Biochemist: The target is an N-acetyltransferase from Bacillota, with this sequence: MKIEYKEGLIVLKDQDEEVGYIKYVRKEENVIDVISTVVHEKYQGQGMAGKLFDALMGYVKDNSLKIIPSCSYIKKKLIKLPNSSDFLHK

The starting binder is this nanobody: EVQLLESGGGLVQPGGSLRLSCAASGFTISDADMSWVRQAPGKGPEWVSAIYSDGDLKDYADSVKGRFTISRDNSKNTLYLQMNSLRAEDTAVYYCAKFSFTGGKFSLYRGQGTLVTVSS

Co-folded model of the target and the binder:
């Protein structure tokens, strides 16, 4: 599986098939509002949202971004990370 | 002003039980996402459990699942952690935490913590 990055979109693909995506809106140069996480029905229940979350965290670290976690899935994932305050927008 | 006060810690033998309490003030506990985090001596903090405002959903770290139960009493504005089958590796200072993501701003509130020591 591969991750594709576009402005506002992080896409997980299986070969040519889209598995799911994370949508975000850029609020400032270094601040993104993560608004949705979608895994298509065929791929649900297989840990695919976790793969998208890992890709988001890598993207955030690589680009020194801060997150507004408007998406409930992303918010709950961040609550479980003890160091998440380091990349949450204050 | 948000305040959180943990209590109920102490010394307990392996296999024993404790119930931790977190008295909340300055907000309504049923409207908040709440968690327990622990920090063992010389180690970084470790997330233990969460209870979410949406549907009273509960979540647990694998290391405590089946042994610990998070709950809240809305009439007392108090969060609880029932800890059963305690082990030496559960020794830590336990903190309750409130997460706030209001108006695009993140705020984290924690109490002073309560010490749990599991030793034979």
């Amino acid at each position: 599986m591969k991750i594709e990055y576009k402005e506002g979109l992080i896409v997980l693909k299986d070969q040519d098939e889209e598995v799911g995506y994370i949508k975000y809106v850029r609020k400032e140069e270094n601040v993104i509002d993560v608004i949705s996480t979608v895994v298509h029905e065929k791929y649900q229940g297989q840990g695919m949202a976790g793969k998208l979350f890992d890709a988001l965290m890598g993207y955030v670290k690589d680009n020194s971004l801060k997150i507004i976690p408007s998406c409930s899935y992303i918010k709950k994932k961040l609550i479980k990370l003890p160091n998440s305050s380091d990349f949450l927008h204050k | 002003e948000v305040q959180l006060l943990e209590s109920g810690g102490g010394l307990v033998q392996p296999g024993g039980s404790l119930r931790l309490s977190c008295a909340a003030s300055g907000f309504t506990i049923s409207d908040a996402d709440m968690s327990w985090v622990r920090q063992a001596p010389g180690k970084g903090p470790e997330w233990v459990s969460a209870i979410y405002s949406d549907g009273d959903l509960k979540d647990y770290a694998d290391s405590v699942k089946g042994r610990f139960t998070i709950s809240r009493d809305n009439s007392k504005n108090t969060l609880y952690l029932q800890m059963n089958s305690l082990r030496a590796e559960d020794t830590a200072v336990y903190y309750c935490a409130k997460f706030s993501f209001t108006g695009g701003k993140f705020s984290l509130y924690r109490g002073q913590g309560t010490l749990v020591t599991v030793s034979s």

Structural biologist: All structures and outcomes here are predictions from scoring modelled interfaces, not measurements.

Biochemist: Numbering sequentially along each chain, what does A50W+F99I+G104L+F106Y do to the nanobody?

Structural biologist: That design is far inferior by the score, so the starting sequence remains our reference. Originally, binder Phe99 rests on target Ile79, and Phe106 lies against target Ser85, Leu88 and Lys90, while Ala50 and Gly104 only graze the surface. The variant cannot be placed reliably, leaving the responsible substitution unknown.

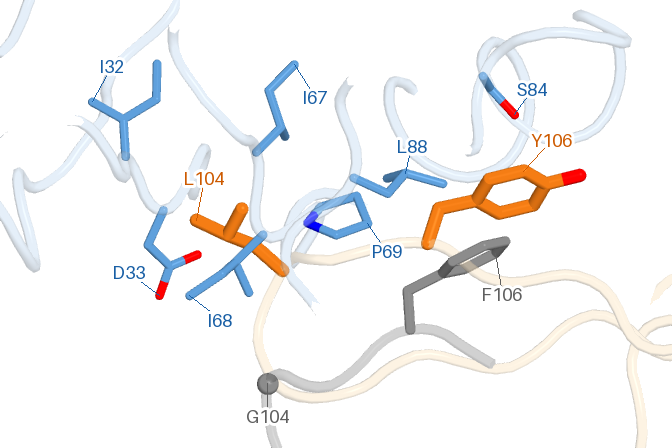
F106Y and G104L overlaid on the reference pose, with old side chains gray, new ones orange, and target residues, including Ile68, Pro69 and Leu88, blue. Throughout, dashed lines are the polar contacts of just the one model drawn; the text counts only contacts that most of the models share.

Biochemist: What about F99Y, in CDR3?

Structural biologist: It is expected to be a much stronger binder and becomes the reference. Tyrosine sits against target Ile79 just as phenylalanine does. It keeps the aromatic ring and adds a hydroxyl, but no new contact explains so large a gain.

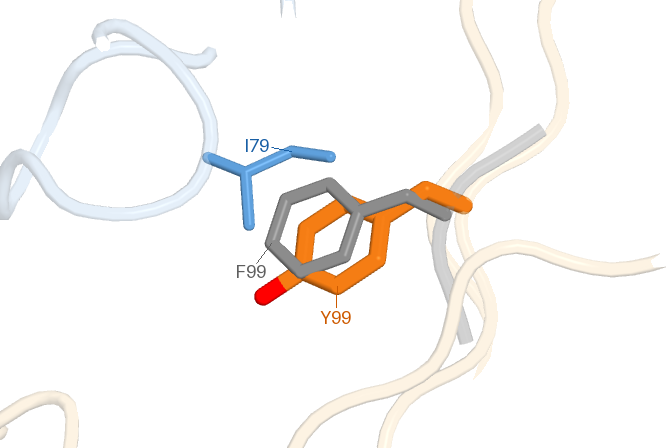
F99Y beside target Ile79.

Biochemist: With Tyr99 in place, how does D56G+L57T fare?

Structural biologist: It is superior by the score, and both CDR2 substitutions carry forward. Before and after, position 56 has no stable target contact and position 57 only brushes target Lys76. However, binder Asp33 and Tyr52 gain packing against target Ile79, so the pair may act indirectly, by letting the loop settle differently.

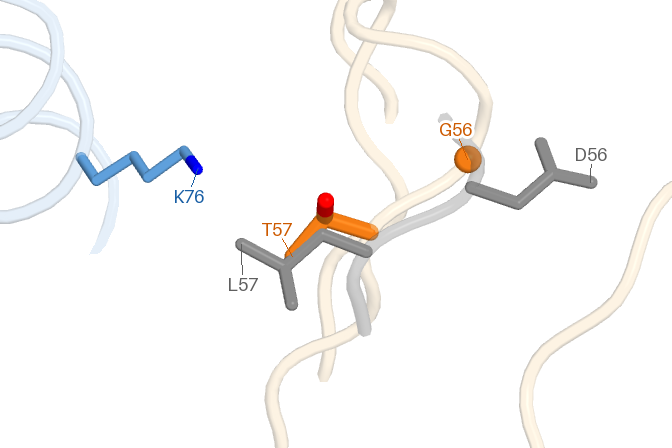
L57T and D56G with target Lys76.

Biochemist: And K58I+F101Y+T102V+F106W?

Structural biologist: A much weaker binder is expected. Binder positions 58 and 102 remain without steady contacts, but CDR3 rearranges. In the reference, Phe101 covers target Pro69, Lys75 and Leu88. Now Trp106 occupies that patch, giving up Phe106's contacts with target Ser85 and Lys90, while Tyr101 lies on target Ile68.

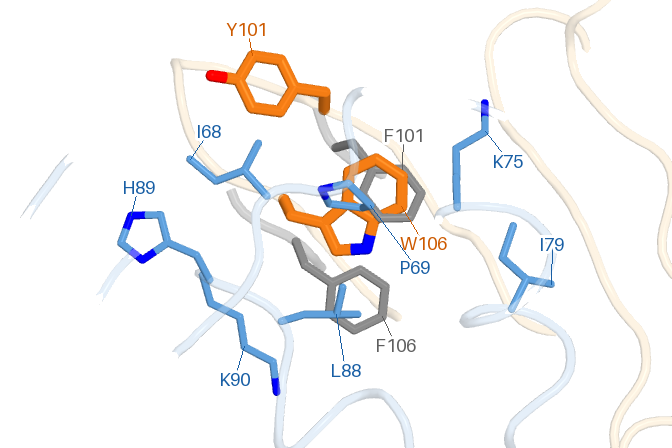
F106W and F101Y among target Ile68, Pro69, Lys75 and Leu88.

Biochemist: What happens with F101L+F106W?

Structural biologist: By the score, it is inferior to the reference. Trp106 again takes target Pro69, Lys75 and Leu88, this time reaching Ile79 too, and Leu101 touches target Ile68 and Pro69. Leucine may fit beside the bulky indole more easily than an aromatic ring does, though the two phenylalanines are still preferred.

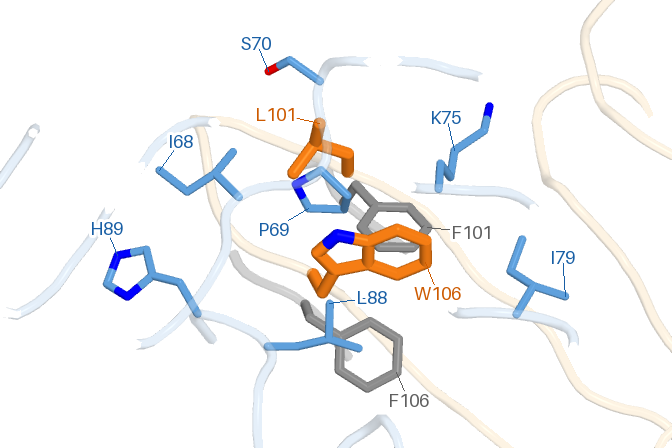
F106W and F101L with target Ile68, Pro69, Lys75 and Ile79.

Biochemist: And F101L alone?

Structural biologist: That is far inferior by the score. Leu101 merely skims target Ile68 and Ser70, and binder Phe106 shifts onto target Pro69 and Lys75, abandoning Ser85 and Lys90. Leucine seems too small to cover the patch, a shortfall that tryptophan at 106 partly offsets in the previous design.

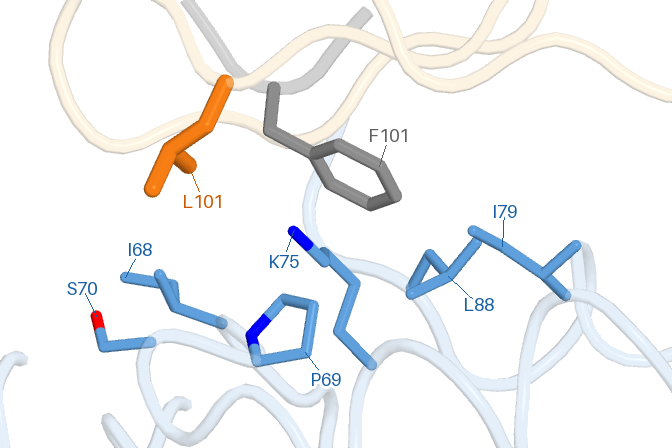
F101L near target Ile68, Pro69, Ser70 and Lys75.

Biochemist: How does Y52E+Y99F compare?

Structural biologist: It is expected to bind much more weakly. Binder Tyr52 normally lies across target Lys76 and Ile79, and Tyr99 also meets Ile79; the variant has no dependable pose. Glutamate offers less nonpolar surface than tyrosine, but Y99F also undoes an earlier gain, so either could be responsible.

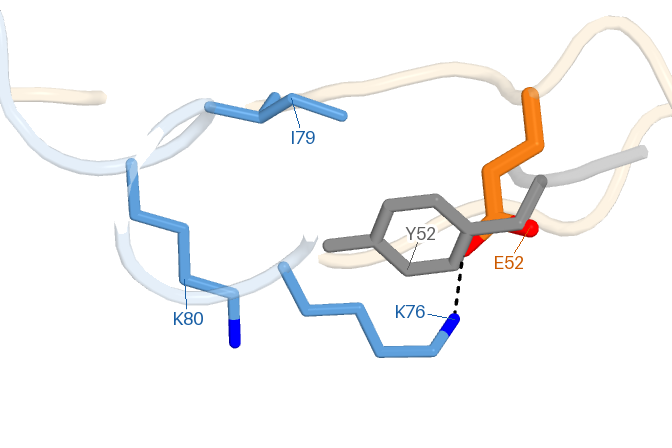
Y52E with target Lys76, Ile79 and Lys80.

Biochemist: What comes of A50L+F101E?

Structural biologist: The score puts it far below the reference, and its placement is uncertain. Binder Ala50 has no steady contact to lose, whereas Phe101 covers target Pro69, Lys75 and Leu88. Burying a carboxylate on that largely nonpolar surface is plausibly costly, although leucine at 50 could also cause crowding.

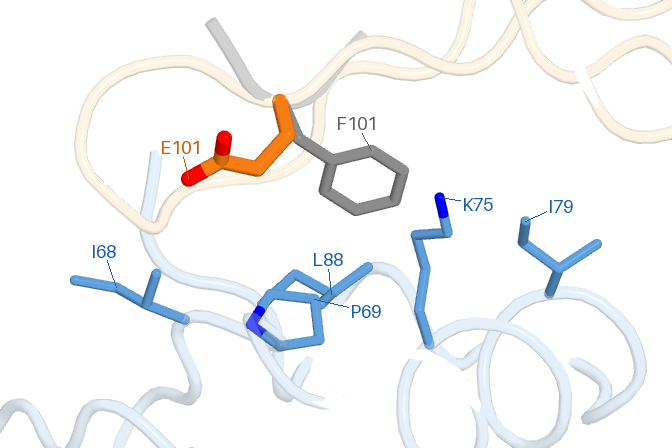
F101E overlaid on the reference pose, with target Pro69, Lys75 and Leu88.

Biochemist: And T102V+F106W?

Structural biologist: This should be a much weaker binder, according to the prediction. Neither threonine nor valine at 102 holds a target contact. Trp106 moves onto target Pro69 and Lys75, and binder Phe101 leaves them for target Ile68, suggesting that the two rings compete for one site.

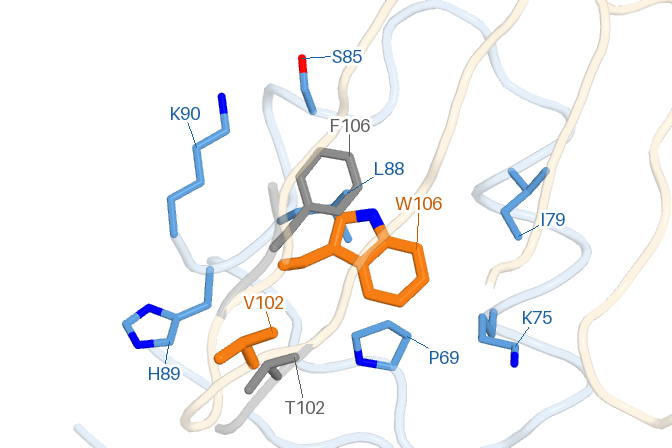
F106W and T102V with target Pro69, Lys75, Leu88 and His89.

Biochemist: What does D33E+T57S+Y99F+F101Y give?

Structural biologist: A design far inferior by the score. In CDR1, Glu33 keeps the packing on target Ile79 but loses Asp33's salt bridge to target Lys75, despite having the same charge. Tyr101 leaves Phe101's patch for target Ile68, position 99 loses its hydroxyl, and position 57 stays marginal. Their separate costs cannot be distinguished.

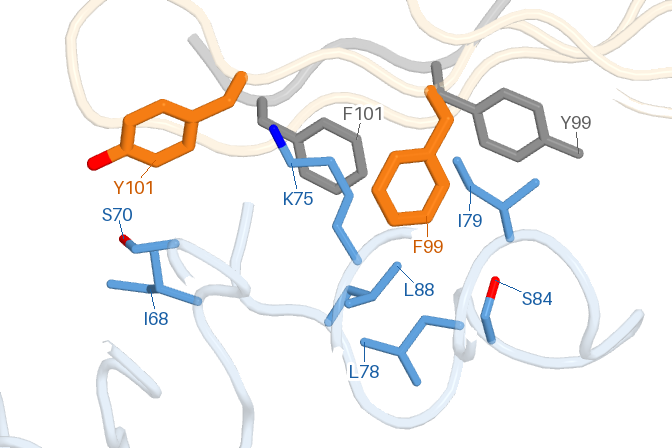
F101Y and Y99F with target Ile68, Lys75 and Ile79.

Biochemist: How about Y52E+D54W+D59Y+F101V?

Structural biologist: Much weaker binding is expected, and no convincing arrangement emerges. In the reference, CDR2 residues Asp54 and Asp59 form salt bridges with target Lys76 and Lys80, respectively, which neutral aromatics cannot reproduce. The rings of binder Tyr52 and Phe101 disappear too, so both charge pairing and packing probably suffer.

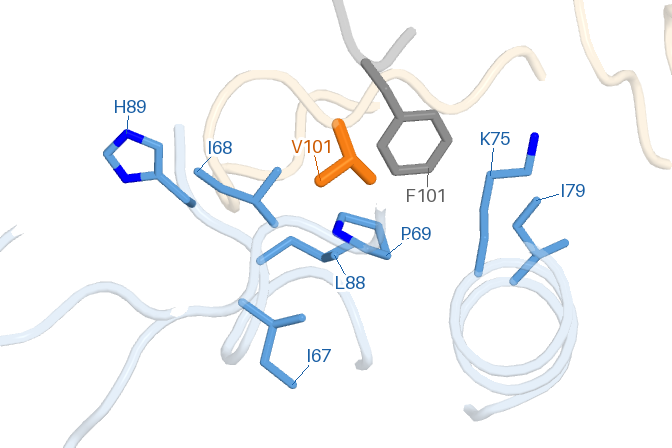
F101V superimposed on the reference pose, with target Pro69, Lys75 and Leu88.

Biochemist: And Y52V+Y99W?

Structural biologist: By the score, it is far inferior. Both original tyrosines lean on target Ile79, and the replacements yield no trustworthy pose. Valine may be too short and tryptophan too broad for that helix surface, but neither is examined alone.

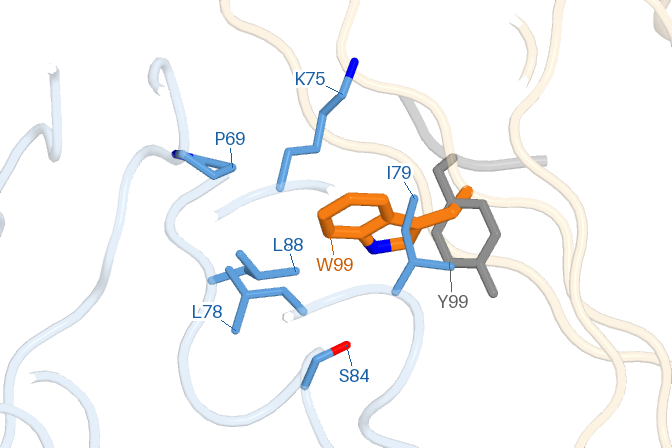
Y99W with target Lys75, Leu78 and Ile79.

Biochemist: What does F106W do by itself?

Structural biologist: It makes for a much weaker predicted binder. The backbone hydrogen bond to target His89 survives, but Trp106 trades target Ser85 and Lys90 for Pro69 and Lys75, and binder Phe101 shifts to target Ile68. Tryptophan alone is therefore enough for this rearrangement, which supports the idea of competing rings.

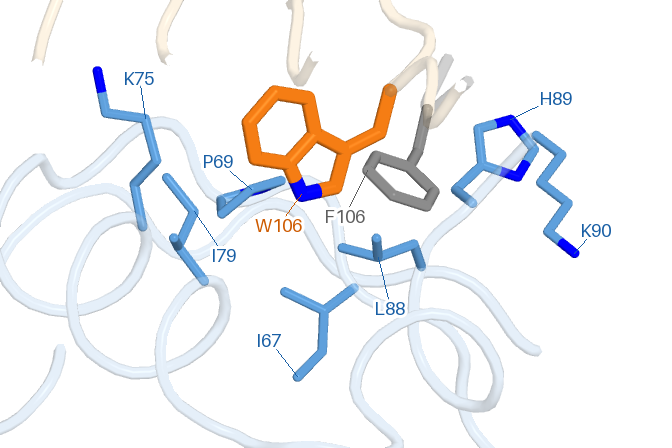
F106W among target Pro69, Lys75, Leu88 and His89.

Biochemist: Where does Y99N+F101V+G104E+F106Y stand?

Structural biologist: It is far inferior by the score, with no reliable placement. CDR3 loses the ring at 99 that meets target Ile79 and the ring at 101 that covers target Pro69, Lys75 and Leu88. Reduced hydrophobic packing is a plausible cause, though Glu104 and Tyr106 may contribute.

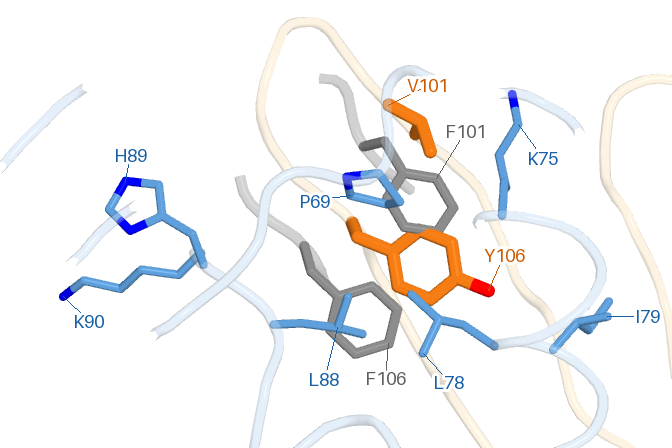
F106Y and F101V with target Pro69, Lys75, Leu88 and Lys90.

Biochemist: And D33Y+F106Q?

Structural biologist: The expectation is a far weaker binder. Tyrosine cannot replace binder Asp33's salt bridge to target Lys75, and polar glutamine seems a poor substitute for Phe106 against target Leu88. The modelled complex is too uncertain to show what either new residue touches.

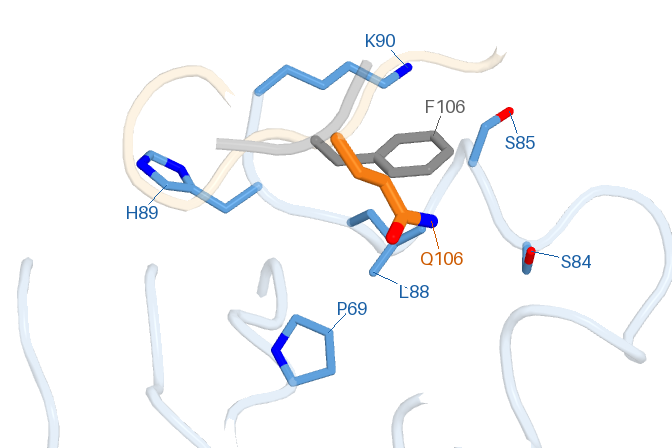
F106Q overlaid on the reference pose, with target Ser85, Leu88 and Lys90.

Biochemist: What is the effect of Y52F+K105R?

Structural biologist: It is about level by the score, so the reference stays. Phe52 preserves the packing on target Lys76 and Ile79, suggesting that this hydroxyl is dispensable. Arg105 keeps Lys105's contact with target Lys90, adds a hydrogen bond to that residue's backbone and reaches target His89, without evident net benefit.

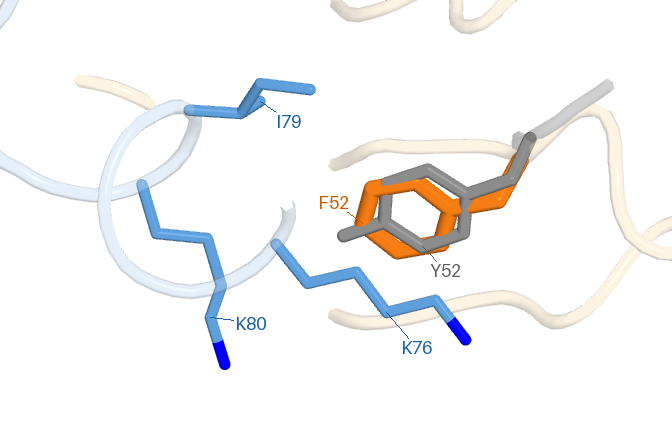
Y52F beside target Lys76, Ile79 and Lys80.

Biochemist: How about F101L+G104Y+F106W+L108E?

Structural biologist: It is expected to be a stronger binder and becomes the reference, with all four substitutions. Leu101 rests on target Ile68 and Pro69, while Trp106 spans target Pro69, Lys75, Ile79, Leu88 and Lys90. Where Gly104 hardly reaches the surface, Tyr104 lies against target Lys27 and Ile68. Glu108 forms a hydrogen bond to target Ser85, whereas Leu108 has no steady partner. Framework residues Val37, Pro45 and Trp47 also close onto target Pro82, although binder Tyr52 loses target Ile79.

Since F101L+F106W is inferior without them, G104Y and L108E together make the difference, perhaps by securing the loop on either side of the tryptophan. Their individual shares are unknown.

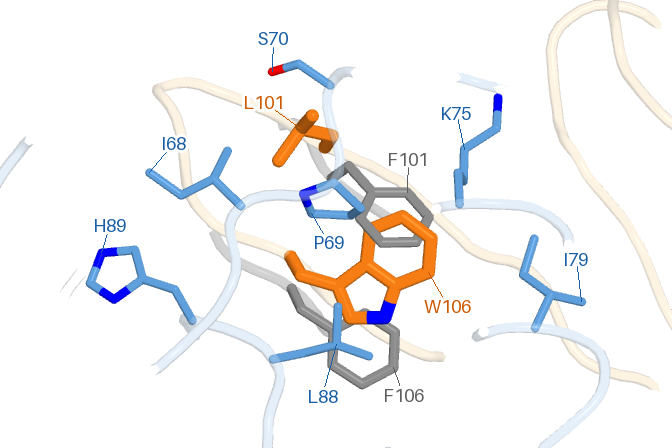
F106W and F101L with target Ile68, Pro69, Ile79 and Leu88.

Biochemist: From there, what does L101T+Y104S do?

Structural biologist: The result is far inferior by the score. Thr101 loses leucine's packing on target Ile68 and Pro69, and Ser104 only grazes target Ile68 and His89. Binder Glu108 also loses its hydrogen bond to target Ser85. These small polar residues apparently leave the loop poorly supported.

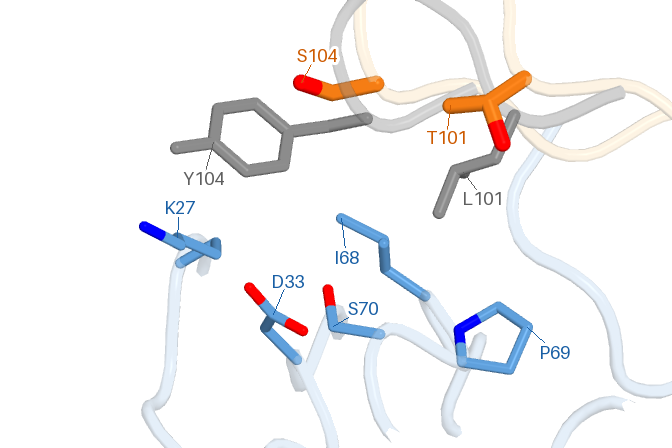
Y104S and L101T with target Lys27, Ile68 and Pro69.

Biochemist: And D33P+Y99G+L101I+W106Y?

Structural biologist: It is expected to be a much weaker binder, and no pose is credible. Proline removes the charge that pairs with target Lys75, glycine removes the ring on target Ile79, and positions 101 and 106 change shape over target Pro69. Any of these could contribute.

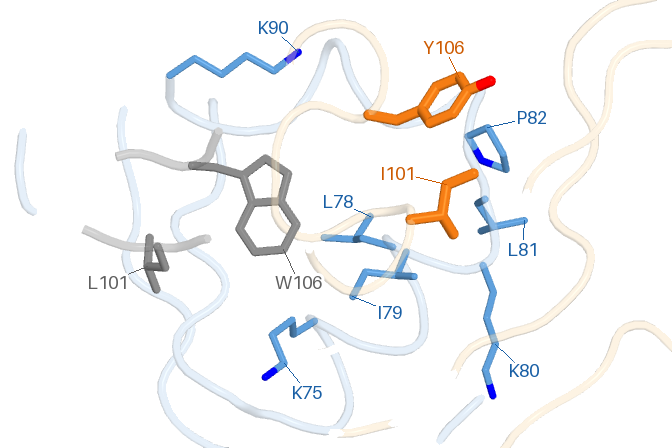
W106Y and L101I overlaid on the reference pose, with target Lys75, Ile79 and Lys90.

Biochemist: Which design is best overall?

Structural biologist: The one carrying D56G+L57T+F99Y+F101L+G104Y+F106W+L108E. It is far superior to the start by the score, and its interface is predicted with confidence. Its sequence is: EVQLLESGGGLVQPGGSLRLSCAASGFTISDADMSWVRQAPGKGPEWVSAIYSDGGTKDYADSVKGRFTISRDNSKNTLYLQMNSLRAEDTAVYYCAKYSLTGYKWSEYRGQGTLVTVSS

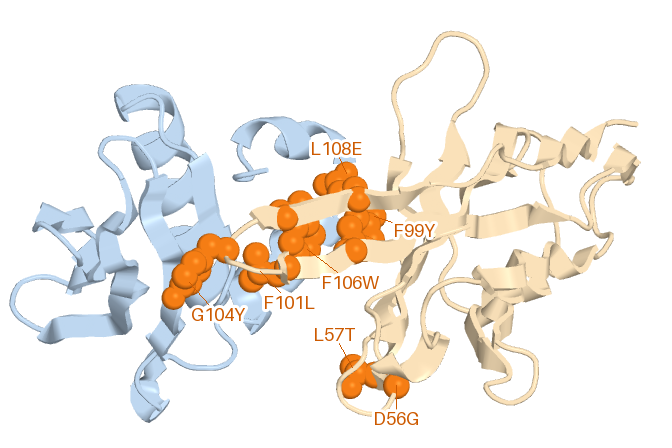
The whole final complex, with the target pale blue, the binder pale orange, and side chains that differ from the start as orange spheres.

Biochemist: So what does this target want from a binder?

Structural biologist: The predictions favor nonpolar packing flanked by complementary charges. Binder Asp33, Asp54 and Asp59 pair with the target helix's Lys75, Lys76 and Lys80, although none is varied alone. Tyrosine at 99, against target Ile79, is the clearest single gain. Either tyrosine or phenylalanine appears to serve at 52, and hydrophobic framework residues cover target Pro82.

In CDR3, positions 101 and 106 are best chosen together to cover target Pro69, Lys75 and Leu88, keeping the backbone hydrogen bond from 106 to target His89. Two phenylalanines do well. Leu101 with Trp106 does better only when accompanied by Tyr104, reaching target Lys27 and Ile68, and Glu108, reaching target Ser85.

The predictions disfavor tryptophan at 106 beside an aromatic residue at 101, and leucine at 101 on its own. With less certainty about individual causes, they also disfavor designs that remove the salt-bridging aspartates or put small or polar side chains in place of the large packing residues.